Student: The target is a cupin type-2 domain-containing protein: MDIHVSGSRPTRRAPKENFTGTVLQDPINMAPAPARLNASRVSFEPGARTAWHTHPLGQTLYVISGIGRVQAKGGPIREIRPGDVVWIPPNEKHWHGASPSNSMTHIAMQEALDGVYSTWMEHVTDEEYNGKVG

The starting nanobody, numbered sequentially along its chain, is: EVQLVESGGGLVQPGGSLRLSCAASGFDDGGVLDIGWVRRAPGKGEELVAYIHTFYDHTDYADSVKGRFTISADISKNTAYLQMNSLRVEDTAVYYCAKSNDWGTIKFDHWGQGTLVTVSS

Modelled complex:
């Protein structure tokens, strides 16, 4: 049994290639083989978000704090709040991030399929980000 | 573009030690590093011998090298190291460092040119 003490591992600044705005990631776990789970805590500044992307085995988000946004391609933007759980099915193109005026932090959990966790696509434009909230 | 440059290979007797280095450049992973070491011997397939992911503080080793090899990283130099102790003749191979475009993945997209390790009397 291992305990990773808070502060013992670094915060990662998310790469601009796949994120808009300031996004910080903190490690939770990378399960050793044969398990395939990884998980991180992700913090978004107001207006920050992921690019459009998919996960071959889906993704679970658990919102810890703040006010977030999530959208599946072709659907409305949904507001998400602390305690909400978001299930994104395998290969569903989507994005997630903070609301325009408030930061957001969530846990993200996904499994690898043949060593692949995600497929990253184009950035979410300001027009798309500010679209209809349903 | 991602570049990986291995160094530290050579000729060593059984029971000896070598330290390989992999200097990485051409990417920005936000203050973390994930690198694998893969070896290829004549007449044998590829073997992932060690993997490090500094974000998760995660290392993994092939059973064939566990307890003898240690992978580490110096983030400030963007460099990974493979300390190889108690070397055996069967460790003779070309050693490559490798990196994925999608970090945390062991499906590697970028490879160094390799460094030869020869273990013989």
């Amino acid at each position: 049994m291992d305990i990773h003490v808070s502060g013992s591992r670094p915060t990662r600044r998310a790469p601009k290639e796949n994120f808009t705005g300031t996004v910080l990631q903190d490690p939770i776990n990378m399960a050793p083989a044969p398990a395939r789970l990884n998980a991180s805590r992700v913090s978004f500044e107001p207006g920050a978000r992921t690019a459009w992307h998919t996960h071959p085995l889906g993704q679970t988000l658990y919102v810890i704090s703040g006010i977030g946004r999530v959208q599946a391609k072709g659907g409305p933007i949904r507001e998400i709040r602390p305690g909400d759980v978001v299930w994104i099915p395998p290969n569903e193109k989507h994005w997630h991030g903070a609301s325009p005026s408030n930061s957001m932090t969530h846990i993200a959990m996904q499994e690898a399929l043949d060593g692949v966790y995600s497929t990253w696509m184009e950035h979410v434009t300001d027009e798309e980000y500010n679209g209809k909230v349903g | 573009e991602v570049q990986l440059v291995e160094s530290g290979g050579g000729l060593v007797q059984p029971g000896g030690s070598l330290r390989l280095s992999c200097a990485a450049s051409g990417f920005d992973d936000g203050g973390v590093l994930d690198i694998g070491w893969v070896r290829r011997a004549p007449g044998k397939g590829e073997e992932l011998v060690a993997y490090i992911h500094t974000f998760y503080d995660h290392t993994d080793y092939a059973d064939s090298v566990k307890g003898r090899f240690t992978i580490s990283a110096d983030i400030s130099k963007n460099t990974a190291y493979l300390q190889m102790n108690s070397l055996r003749v069967e460790d003779t191979a070309v050693y490559y460092c490798a990196k994925s475009n999608d970090w945390g993945t062991i499906k590697f997209d970028h490879w160094g040119q390799g460094t030869l390790v020869t273990v013989s009397s």

Tutor: The structures and binding effects here are all predictions, so experiments might show something different.

Student: Would the binder's Phe55→Tyr mutant be preferred over the starting design?

Tutor: No, the start is predicted to bind far better and remains our template, the best design so far. Phe55, in CDR2, nestles against the target's Arg12, Gln25, Asp26, Pro27 and Ser40. That site may have no room for an added hydroxyl, but the mutant cannot be placed reliably, so its contacts are unknown.

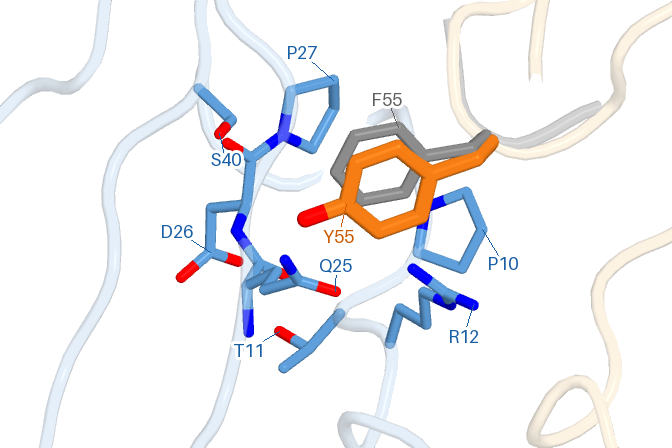
Phe55→Tyr laid onto the template's pose, with the old side chain gray, the new one orange, and target residues including Arg12, Gln25 and Pro27 blue. These views use one predicted model apiece and draw its polar contacts as dashes; the text follows the consensus of the predictions, so the two can differ.

Student: Would Tyr56→Asp make binding worse or better?

Tutor: Worse, by prediction. In CDR2, Tyr56 lies against the target's Pro27, Asn29, Met30 and Asn38 and hydrogen-bonds to the backbone of Ala39. Aspartate trades these for a salt bridge with target Arg9, and the binder shifts. One charge pair probably cannot replace the ring's broad coverage.

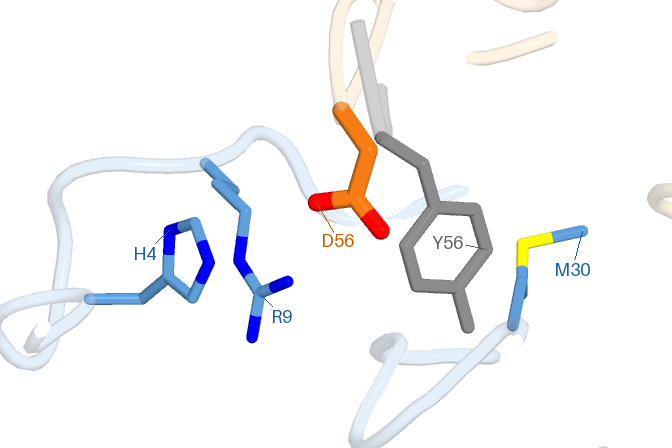
Tyr56→Asp near target His4, Arg9 and Met30, with the old binder laid onto the new pose.

Student: Does Thr105→Ser favor binding or disfavor it?

Tutor: It favors predicted binding, so this mutant becomes the template. Serine preserves this CDR3 position's hydrogen bond to the backbone of target Gly115 but gives up threonine's packing against Gly115 and Val116. Nearby, binder Asp102 gains contacts with target Tyr117 and Ser118, and binder Ile106 with Gly115. Removing the methyl group may let the loop settle more comfortably.

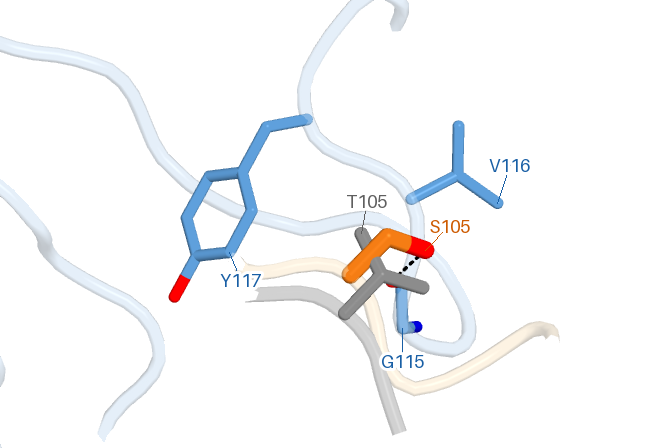
Thr105→Ser beside target Gly115, Val116 and Tyr117.

Student: How would you describe the impact of Tyr51→Val?

Tutor: Most likely negligible, the predictions say, so the template stands. Tyr51 in CDR2 only grazes target Met30, and valine makes no lasting contact. Other contacts come and go, but the ring itself seems to contribute little.

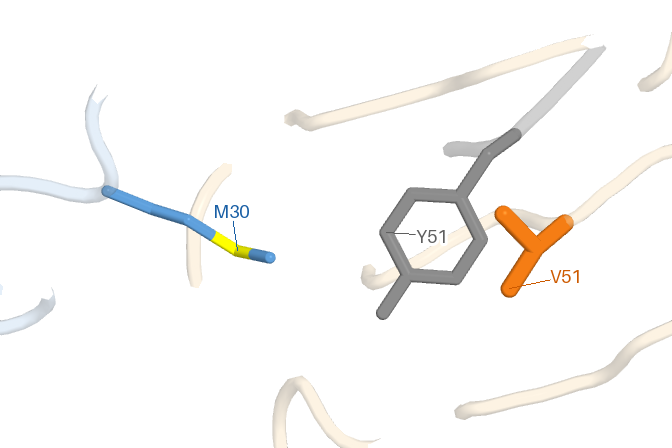
Tyr51→Val with target Met30.

Student: Would Trp103→Leu be preferred over the template?

Tutor: Yes, it is predicted to bind better, and it carries forward. Both side chains rest against target Arg12 from CDR3. With leucine, binder Asp28 gains a salt bridge to target Arg13 and binder Asn101 reaches target Glu17, though some hydrogen bonds elsewhere disappear. The smaller residue may let the loops rearrange usefully.

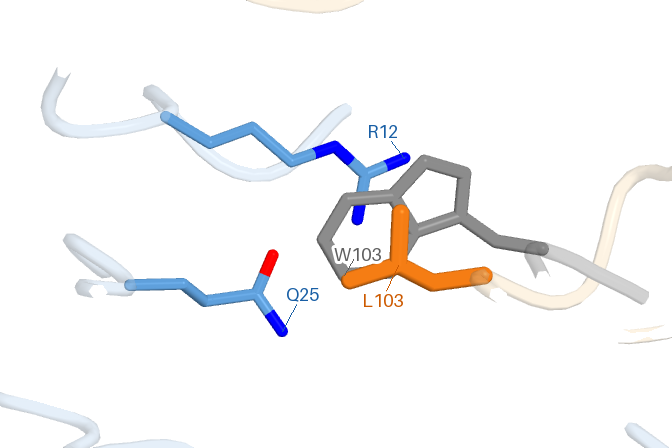
Trp103→Leu with target Arg12 and Gln25.

Student: Hypothetically, would Lys107→Arg make this binder worse or better?

Tutor: Neither, as modelled, so lysine stays. Arginine retains this CDR3 position's contact with target Val116 and adds hydrogen bonds to Thr119 and the Ser118 backbone. Such bonds may only repay the cost of displacing water.

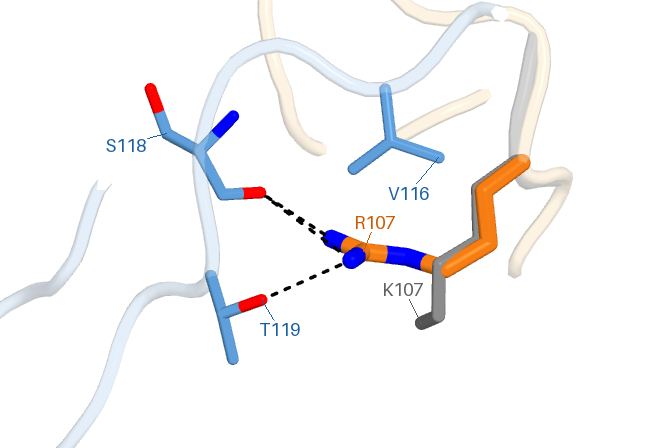
Lys107→Arg alongside target Val116, Ser118 and Thr119.

Student: Does Asn101→Lys help binding or hinder it?

Tutor: It is predicted to hinder it greatly. Asn101 in CDR3 hydrogen-bonds to target Glu17 and, through its backbone, to Asn18. Lysine finds no steady partner despite the nearby glutamate, and the binder also loses bonds to target Arg13 and Ser118. The long, charged side chain may unsettle more than its own site.

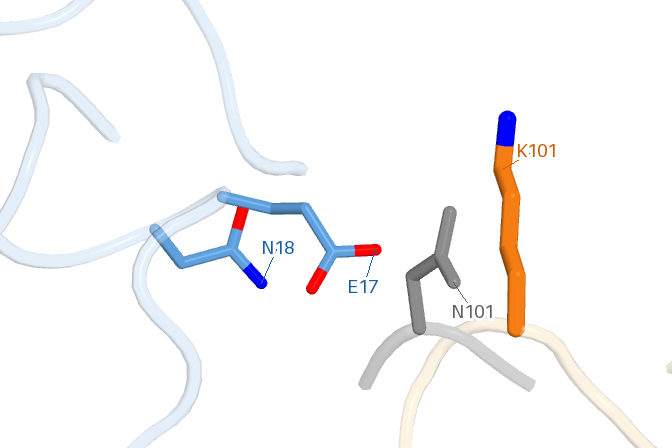
Asn101→Lys with target Glu17 and Asn18.

Student: What impact does Phe55→Tyr have on the current template?

Tutor: Strongly negative, by prediction. Tyrosine hydrogen-bonds to the backbone of target Pro27 and touches Arg9 and Met30, but in a shifted pose that abandons phenylalanine's contacts with Arg12, Gln25, Asp26 and Ser40. The same result on two templates suggests that the original site cannot accommodate the hydroxyl.

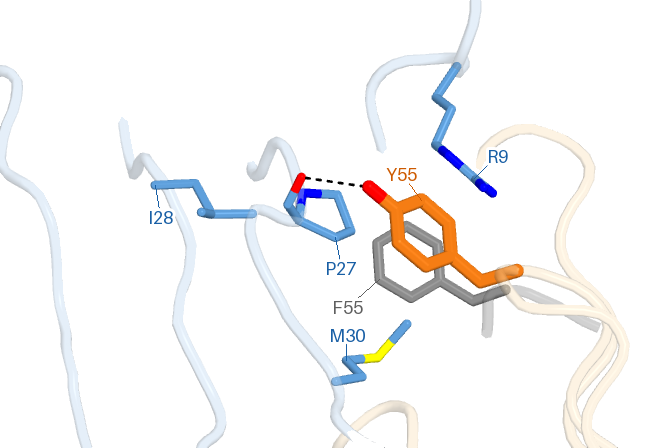
Phe55→Tyr near target Arg9, Pro27 and Met30, with the old binder laid onto the new pose.

Student: Would Ser105→Val engage the target better than the template does?

Tutor: No, the template is expected to bind far better. Its serine now hydrogen-bonds to the backbone of target Tyr117, whereas valine can only lean against that residue, and some CDR2 contacts also go. Valine is branched like threonine and lacks a hydroxyl, so both small size and polarity seem to matter here.

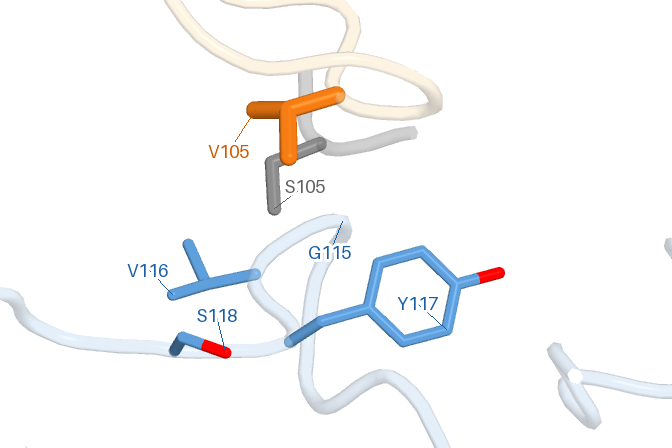
Ser105→Val beside the target stretch from Gly115 to Ser118.

Student: Would His53→Asn weaken binding or strengthen it?

Tutor: Strengthen it, in the prediction, making this the new template. Histidine in CDR2 presses against target Met30, while asparagine just brushes it. The binder also loses contacts with target Pro32 and Glu17, so the contacts do not explain the gain.

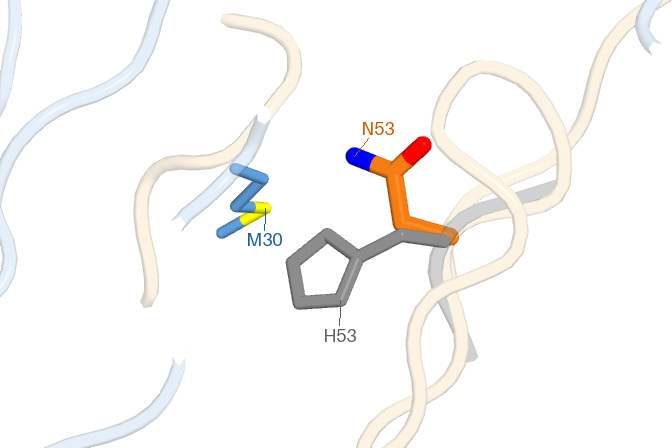
His53→Asn with target Met30.

Student: Does Asp102→Met favor binding or disfavor it?

Tutor: It disfavors computed binding. Asp102 in CDR3 fits against the target's Ser118 and Trp120, hydrogen-bonding to the former's backbone and to the latter. Methionine lies along target Val116, Tyr117 and Ser118 but makes neither bond. Nonpolar contact appears a poor substitute for those polar links.

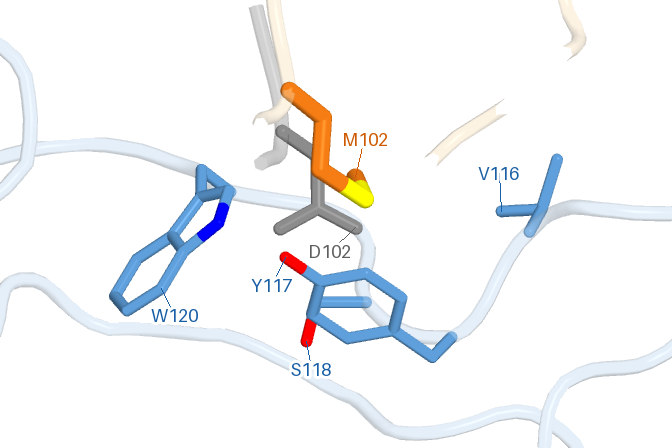
Asp102→Met with target Val116, Tyr117, Ser118 and Trp120.

Student: How would you describe the effect of His58→Phe?

Tutor: Probably negligible, going by the prediction, so histidine stays. Both rings meet target Met30 from CDR2. Phenylalanine also reaches Pro32, while binder Asn101 loses its bond to target Asn18, with no evident net benefit.

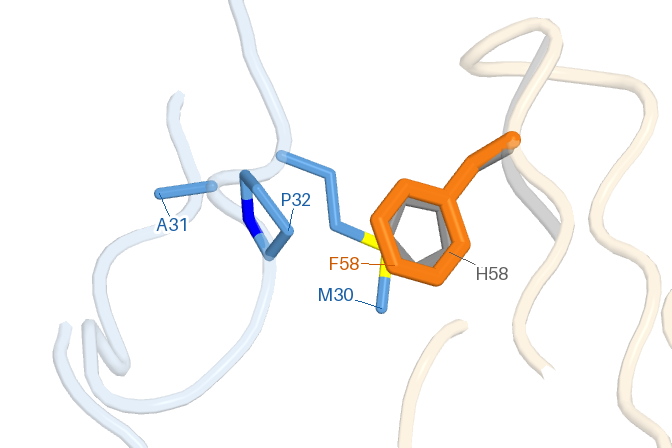
His58→Phe near target Met30, Ala31 and Pro32.

Student: Would the binder's Gly30→Tyr mutant be preferred over the template?

Tutor: No, the template has the better predicted binding. This CDR1 glycine forms a hydrogen bond with target Arg13, backbone to backbone. Tyrosine touches Arg13 but loses the bond, perhaps because it requires a backbone shape that glycine adopts more easily.

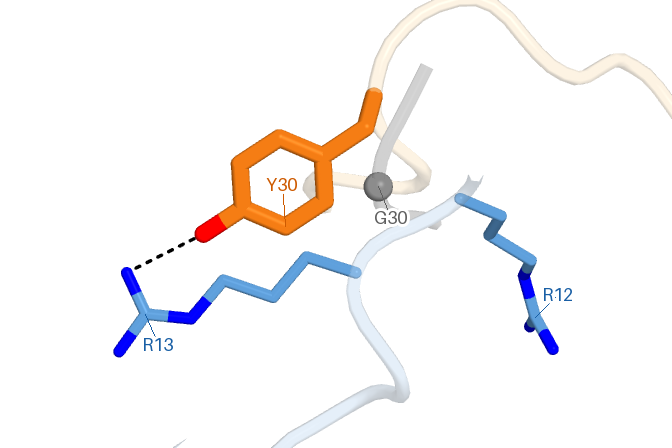
Gly30→Tyr beside target Arg12 and Arg13.

Student: Would His58→Lys make binding worse or better?

Tutor: Neither, as computed, and the template is unchanged. Lysine lies against target Met30 as histidine does, presumably using its hydrocarbon stem. Binder Tyr56 loses its backbone bond to target Arg9 without an apparent penalty.

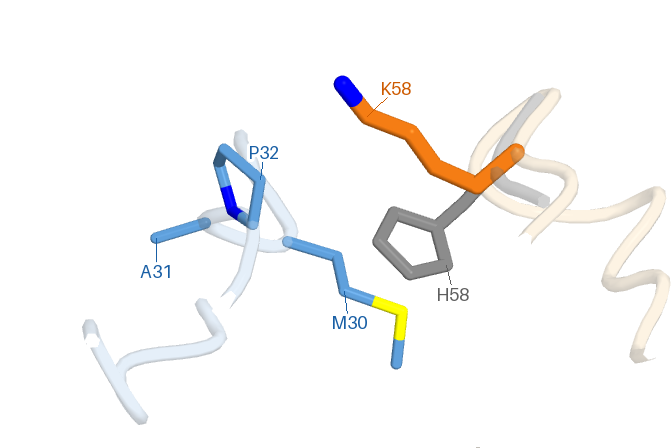
His58→Lys near target Met30, Ala31 and Pro32.

Student: Does Tyr56→Phe help or hurt?

Tutor: Neither, it seems from the prediction, so tyrosine stays. Phenylalanine covers the same target residues and loses only the hydrogen bond to the backbone of target Ala39. Together with the aspartate mutant, this suggests that the ring matters more than its hydroxyl.

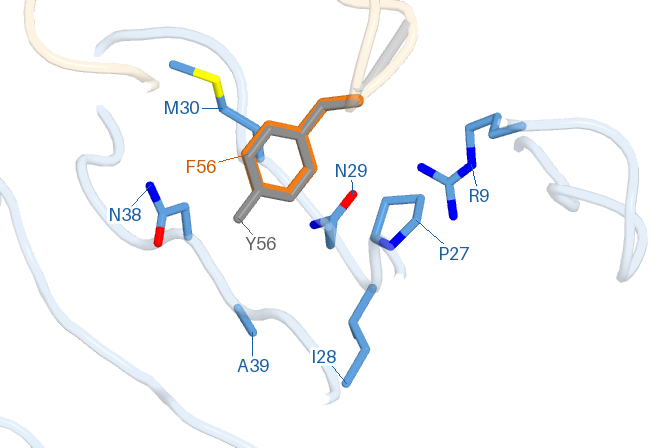
Tyr56→Phe with target residues including Pro27, Asn29, Met30, Asn38 and Ala39.

Student: What is the impact of Gly104→Met?

Tutor: Very negative, according to the prediction. Gly104 in CDR3 skims the target's Met30, Gly115 and Tyr117. Methionine contacts target Asn38 and Tyr117, but binder Phe55 loses target Ser40, binder Tyr56 loses packing against target Ala39, and the backbone bond to target Arg13 breaks. The added bulk may wedge the surfaces apart.

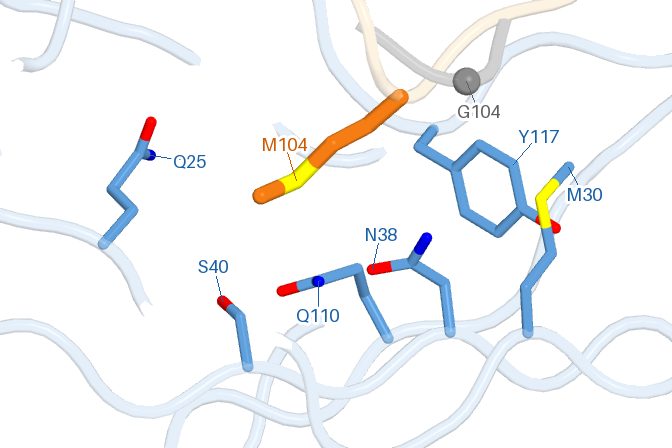
Gly104→Met with target residues including Met30, Asn38, Ser40 and Tyr117.

Student: Would Gly104→Val be preferred over the template?

Tutor: No, the template is predicted to bind far better. Valine meets target Met30 and Tyr117, yet the Arg13 backbone bond and the Ser40 contact vanish again. A long side chain and a short, branched one cause similar losses, suggesting that this position needs glycine's size or flexibility.

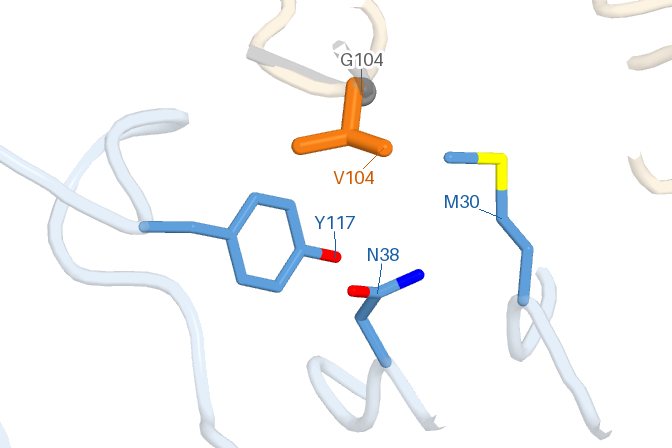
Gly104→Val with target Met30, Asn38 and Tyr117.

Student: Hypothetically, would His58→Tyr make the binder worse or better?

Tutor: Neither better nor worse in the prediction, so histidine remains. Like phenylalanine, tyrosine touches target Met30 and Pro32. Every residue tried here reaches Met30, which may be all this position needs to do.

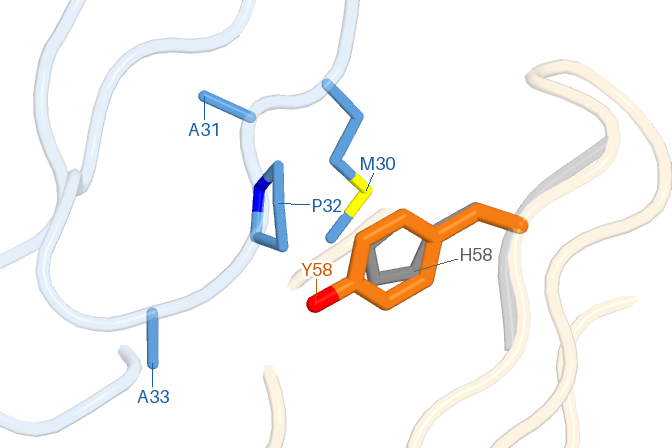
His58→Tyr beside target Met30, Ala31, Pro32 and Ala33.

Student: Which design comes out best overall?

Tutor: The one carrying His53→Asn + Trp103→Leu + Thr105→Ser. It is predicted to bind far better than the start, with a confidently modelled interface. Its sequence is: EVQLVESGGGLVQPGGSLRLSCAASGFDDGGVLDIGWVRRAPGKGEELVAYINTFYDHTDYADSVKGRFTISADISKNTAYLQMNSLRVEDTAVYYCAKSNDLGSIKFDHWGQGTLVTVSS

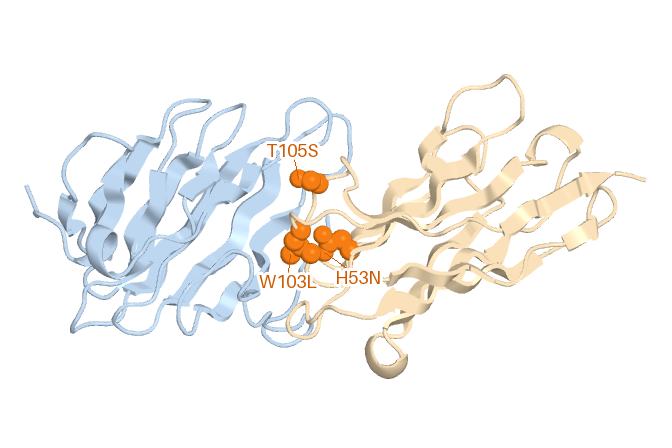
The whole final complex, with the target pale blue, the binder pale orange, and the side chains from His53→Asn + Trp103→Leu + Thr105→Ser as orange spheres.

Student: So what does this target want from a binder?

Tutor: The predictions favor two aromatic rings in CDR2, covering the target's strands around Pro27. Binder position 55 calls for phenylalanine, while 56 accepts tyrosine or phenylalanine. In CDR1, Asp28 and Asp29 pair with the target's Arg13 and Arg12, although neither aspartate is varied here, and glycine at 30 supports the backbone bond to Arg13.

In CDR3, they favor compact polar residues: Asn101 bonding through its backbone to target Asn18, Asp102 to target Ser118 and Trp120, and Ser105 to the backbone of target Tyr117. Glycine is preferred at binder position 104, leucine over tryptophan at 103 and, back in CDR2, asparagine over histidine at 53. Positions 51, 58 and 107 tolerate the changes tried.

They argue against adding a hydroxyl at 55, replacing the ring at 56 with aspartate, putting valine at 105, or placing larger side chains at 30, 101, 102 or 104. Against this target, the predictions favor keeping the aromatic pair seated, with compact residues around it that preserve the hydrogen bonds to the target's backbone.